# Fitting a helical minibinder to an Rrf2 family regulator

The target, a bacterial Rrf2 family transcriptional regulator, poses a mixed chemical problem. Aromatic rings sit close to charged side chains and exposed backbone, so a binder must cover nonpolar surface while satisfying the polar groups beside it.

Target sequence: MLLSTKITYSVRSLAYIANYVSGQRPIPLSEIAEVEGISLHYLEQLFNKLRRGGIVNSVRGPKGGFLLARPATAISIDDIIQVLGIEVFSNLAEGDGTEAPSDRSCIHGTGRMWVEFRDYIRTYLGHRTLQEIIDDCHQKAGDAAVSSGSHVA

Starting 88-residue binder: MSLEELIELAKSPNLTKDEREEVKDEMMDYFMEKLEERKEEGGDPEDLQRYMKEIEELYREYDNGKTDDEALAELAERYEEIMERLLQ

Structures and substitution effects alike are inferred from computer predictions, and none is measured. Each variant is compared with its parent, the best design so far.

## The Tyr42 face and the Ser39 turn

When M28R, D29Y and D63N go into the binder, predicted affinity falls sharply. In the parent, Met28 lies against target His41, Tyr42 and Gln45, Asp29 forms a salt bridge with target Lys6, and Asp63 hydrogen-bonds to His41. The variant has no reliable docking position, and the three effects cannot be separated.

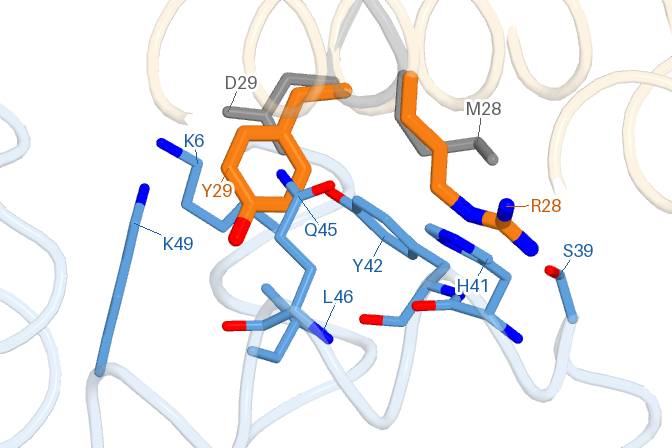
D29Y and M28R overlaid on the parent's pose near target Lys6, His41, Tyr42 and Gln45, with old side chains gray, new ones orange and target residues blue. Dashes in these pictures mark polar contacts in a single prediction; some don't hold up in repeat predictions, and the text doesn't count them.

Applied to this binder, E56D is predicted to benefit binding. Glu56 hydrogen-bonds to target Ser39 and the Leu40 backbone; Asp56 keeps both bonds and adds the His41 backbone. A target helix begins here, and the shorter carboxylate probably fits its exposed NH groups better. Binder Met52 also gains contact with target Gly37 and Ile38. This variant becomes the parent.

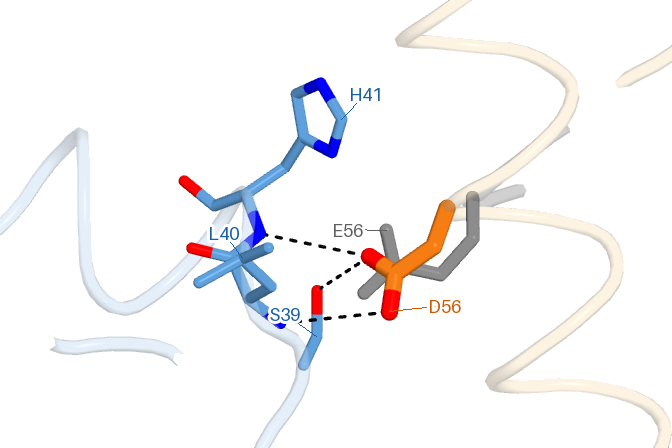
E56D beside target Ser39, Leu40 and His41.

Were the binder to take on E33K, D56N and Y59L, the expected result would be a large loss of binding. Glu33 only grazes target Thr5, but the other substitutions neutralize the carboxylate at the helix start and remove a ring resting on target His41. Either could matter, though no dependable pose emerges to show which.

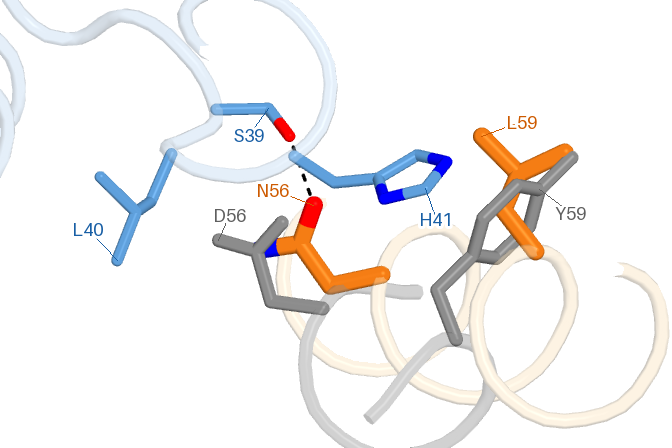
D56N and Y59L beside target Ser39, Leu40 and His41.

Modelled engagement by the D25E and Y59R variant wanes severely. In the parent, Asp25 contacts target Gln45 and Tyr59 leans on target His41. Arginine may replace that ring poorly, but the placement is uncertain and neither substitution is isolated.

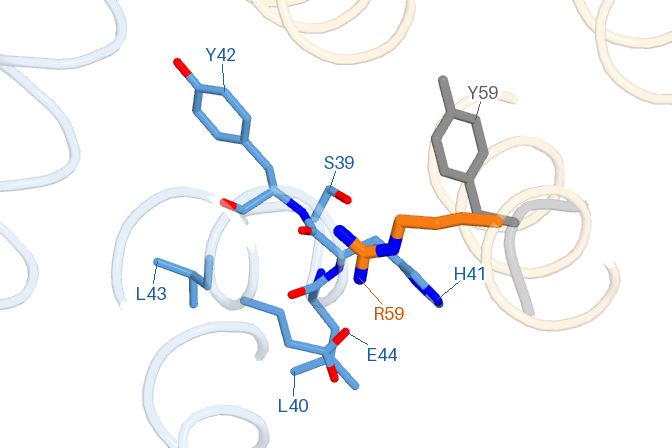
Y59R overlaid on the parent's pose near target Leu40, His41 and Glu44.

With M32N, computed affinity worsens. Met32 packs against target Tyr42, and Asn32 touches both Tyr42 and Tyr9, while binder Asp29 and Glu33 gain hydrogen bonds. The added contacts do not explain the decline; a polar amide may simply suit these rings less well than methionine does.

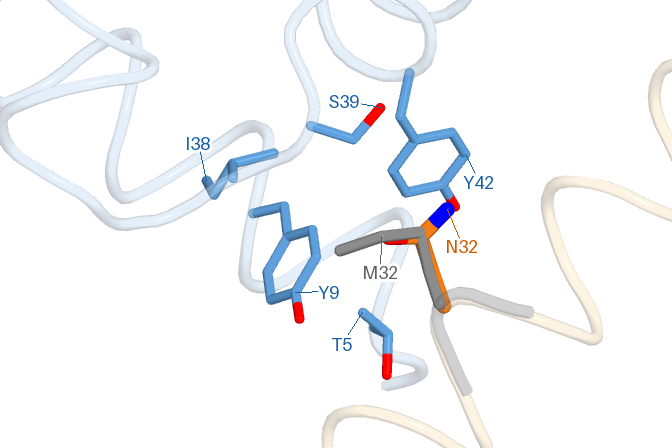
M32N near target Tyr9, Ile38 and Tyr42.

## Around Lys6, Gln45 and His41

Swap in D18E, D25E and R60D, and the design is predicted to bind more strongly. Position 18 makes no lasting target contact either way. Glu25 retains the contacts with target Gln45 and reaches Lys49 for a salt bridge. Where Arg60 only brushes target His41, Asp60 packs against it and forms a hydrogen bond. Both gains are plausible contributors, and all three substitutions carry forward. The presence of D25E here also points suspicion at Y59R in the earlier pair.

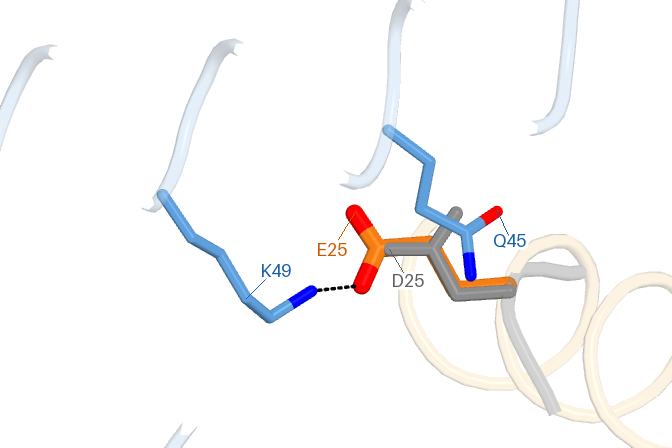
D25E beside target Gln45 and Lys49.

When M32Q enters the binder, predicted affinity drops steeply. Met32 now lies against target Tyr9 and Tyr42, whereas the variant cannot be placed reliably. Glutamine is about as long as methionine, which suggests that nonpolar character matters here beyond reach alone.

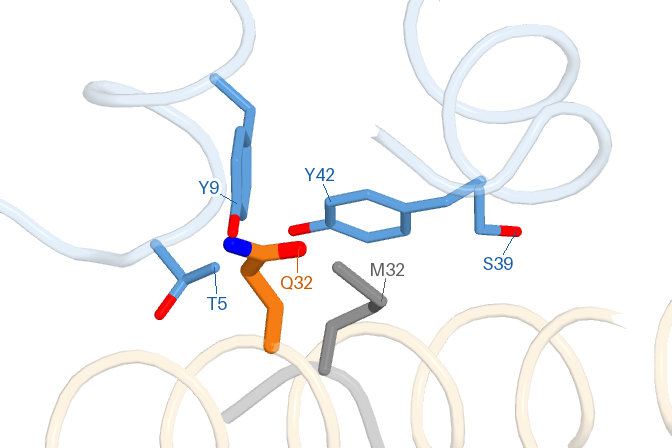
M32Q overlaid on the parent's pose near target Tyr9, Ser39 and Tyr42.

D29G is predicted to be detrimental to binding. Asp29 pairs with target Lys6 and hydrogen-bonds to Gln45; glycine loses both and only skims Tyr42. Binder Met28 also loses contact with target His41. The missing carboxylate is a likely cause, though glycine may loosen the binder's helix too.

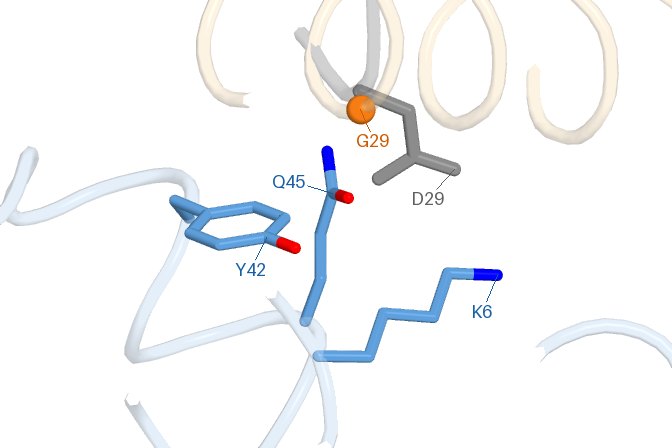
D29G near target Lys6, Tyr42 and Gln45.

Were the binder to adopt M32Q and D56Q, modelled binding would suffer greatly. The pair alters both the packing on the target's tyrosines and the carboxylate at its helix start, leaving no trustworthy pose. M32Q alone already causes a large decline, so this says little about Gln56.

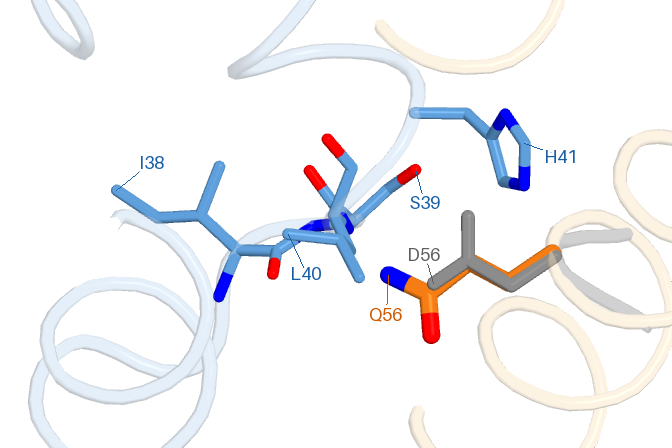
D56Q overlaid on the parent's pose near target Ser39, Leu40 and His41.

Predicted engagement by the M28N, D29L and D56Q variant weakens drastically. Position 28 trades nonpolar bulk against target Tyr42 for a small amide, position 29 can no longer pair with target Lys6, and position 56 loses its charge. With no credible docked structure, their shares remain unknown.

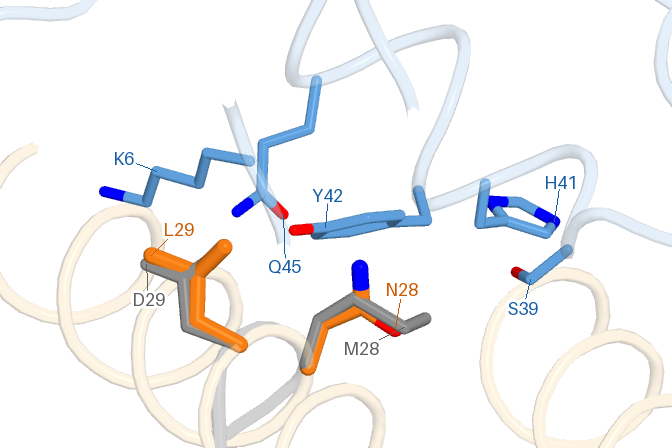
D29L and M28N overlaid on the parent's pose near target Lys6, Tyr42 and Gln45.

## Tyr9 and the Gly37 loop

With E36H and K39R, computed affinity improves. Binder His36 preserves the glutamate's packing on target Thr5 and Tyr9 and its hydrogen bond to Tyr9. Binder Lys39 sits near the like-charged target Arg12, whereas Arg39 hydrogen-bonds to Tyr9 and the Gly37 backbone, and binder Met32 gains contact with target Ile38. The branched guanidinium may help by bridging two partners, but neither substitution is tested alone. Both pass into the new parent.

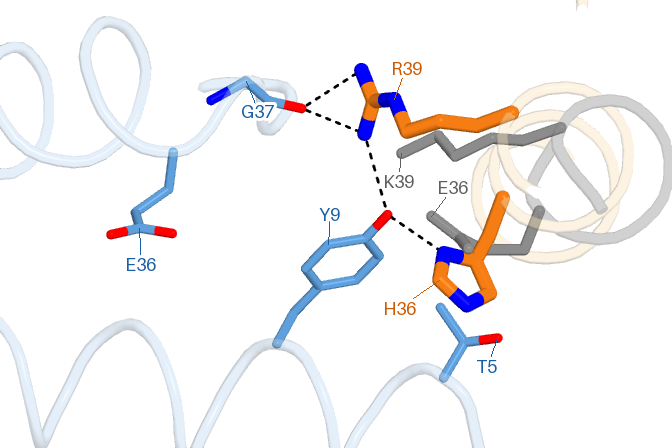
E36H and K39R near target Thr5, Tyr9 and Gly37.

Swap in M32Q and R39K, and the design is expected to bind far more weakly. Gln32 keeps methionine's contacts and adds a hydrogen bond to the target's Ser39 backbone, while binder Lys39 holds target Gly37 but loses Tyr9. As with Asn32, extra contacts apparently fail to pay for burying an amide, although the lysine may contribute.

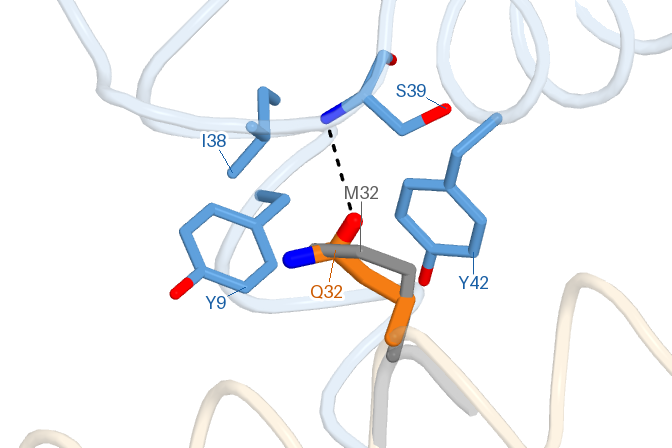
M32Q among target Tyr9, Ile38, Ser39 and Tyr42.

## The binder's third helix and its neighbors

When D63W goes in, predicted affinity holds about level. Asp63 by now makes only glancing contact with target His41, and tryptophan does the same. The position seems too peripheral for a large ring to help, and the parent is retained.

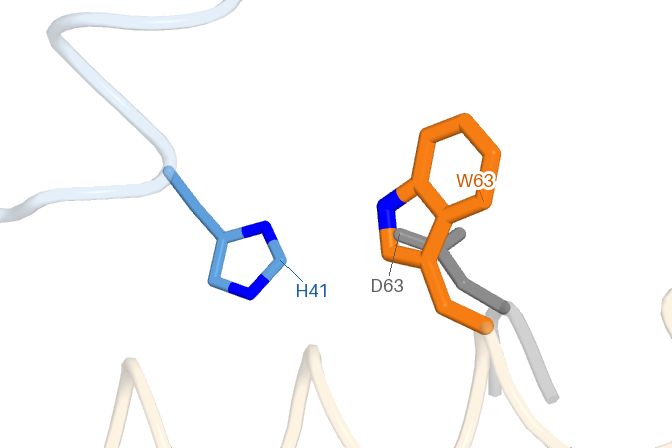
D63W near target His41.

Together, D56T, Y59F and D63A are predicted to be highly detrimental. Phenylalanine keeps a ring at position 59, and position 63 has just tolerated a large change. That makes the loss of Asp56's bonds to the target backbone the leading suspect, although the pose is unresolved and tyrosine's hydroxyl could matter.

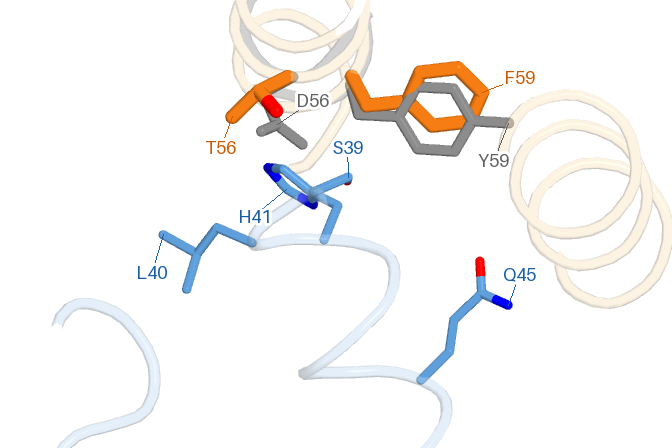
D56T and Y59F overlaid on the parent's pose near target Ser39, Leu40 and His41.

Were the binder to carry D29K, M52P and D56E, a major loss of binding would be expected. Lys29 would face the like charge of target Lys6. Proline could distort the helix where Met52 meets target Gly37 and Ile38, and Glu56 reverses an earlier gain. No convincing pose distinguishes these explanations.

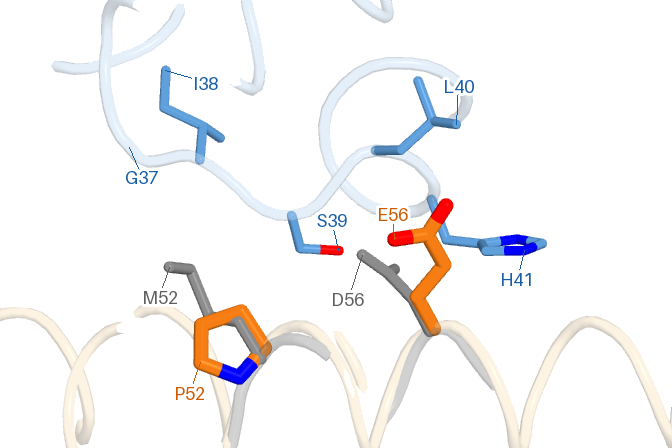
D56E and M52P overlaid on the parent's pose along target Gly37 through His41.

Modelled engagement by the K24Y, R39M and D56E variant fades markedly. Position 24 stays at the fringe of target Gln45. Binder Met39 loses arginine's hydrogen bonds to target Tyr9 and Gly37. Glu56 bonds to the target's Ser39 and His41 side chains but gives up the backbone bonds. The losses at these two positions probably add up.

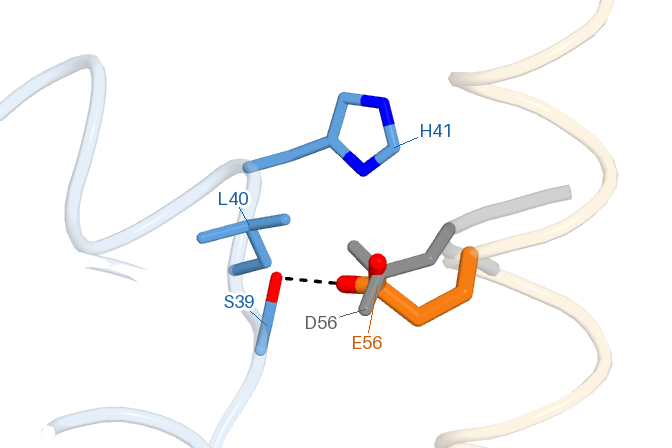
D56E beside target Ser39, Leu40 and His41.

## What the target asks of a binder

The best design carries D18E, D25E, E36H, K39R, E56D and R60D. It is predicted to bind far better than the starting design, with a confidently modelled interface.

Final sequence: MSLEELIELAKSPNLTKEEREEVKEEMMDYFMEKLHERREEGGDPEDLQRYMKEIDELYDEYDNGKTDDEALAELAERYEEIMERLLQ

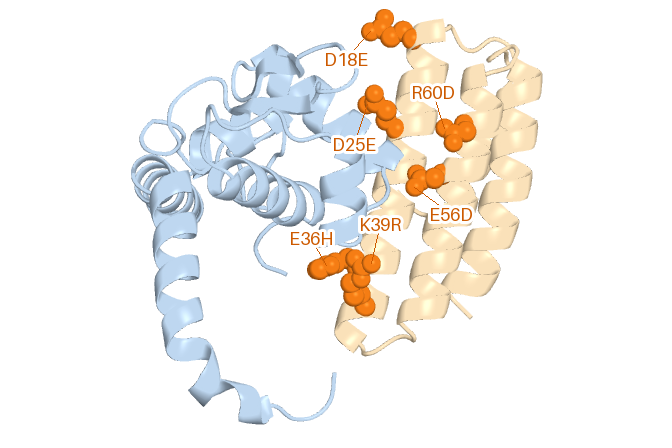
The final complex, with the target pale blue, the binder pale orange and side chains that differ from the start as orange spheres.

The predictions favor a nonpolar center surrounded by well-placed polar groups. Single substitutions give the clearest guidance: methionine at binder position 32 against target Tyr9, Ile38 and Tyr42; aspartate at 56 for target Ser39 and the Leu40 and His41 backbone; and aspartate at 29 for target Lys6 and Gln45.

Support for the other positions comes from combined substitutions. The models favor Glu25 toward target Lys49, His36 and Arg39 around target Tyr9, and Tyr59 and Asp60 against target His41, with Met28 and Met52 supplying further packing. Binder position 63 appears tolerant.

The predictions argue against amides at 32, removing the acid at 29, and lengthening or neutralizing Asp56. An extra modelled hydrogen bond is a poor reason to put a polar side chain against this target's tyrosines.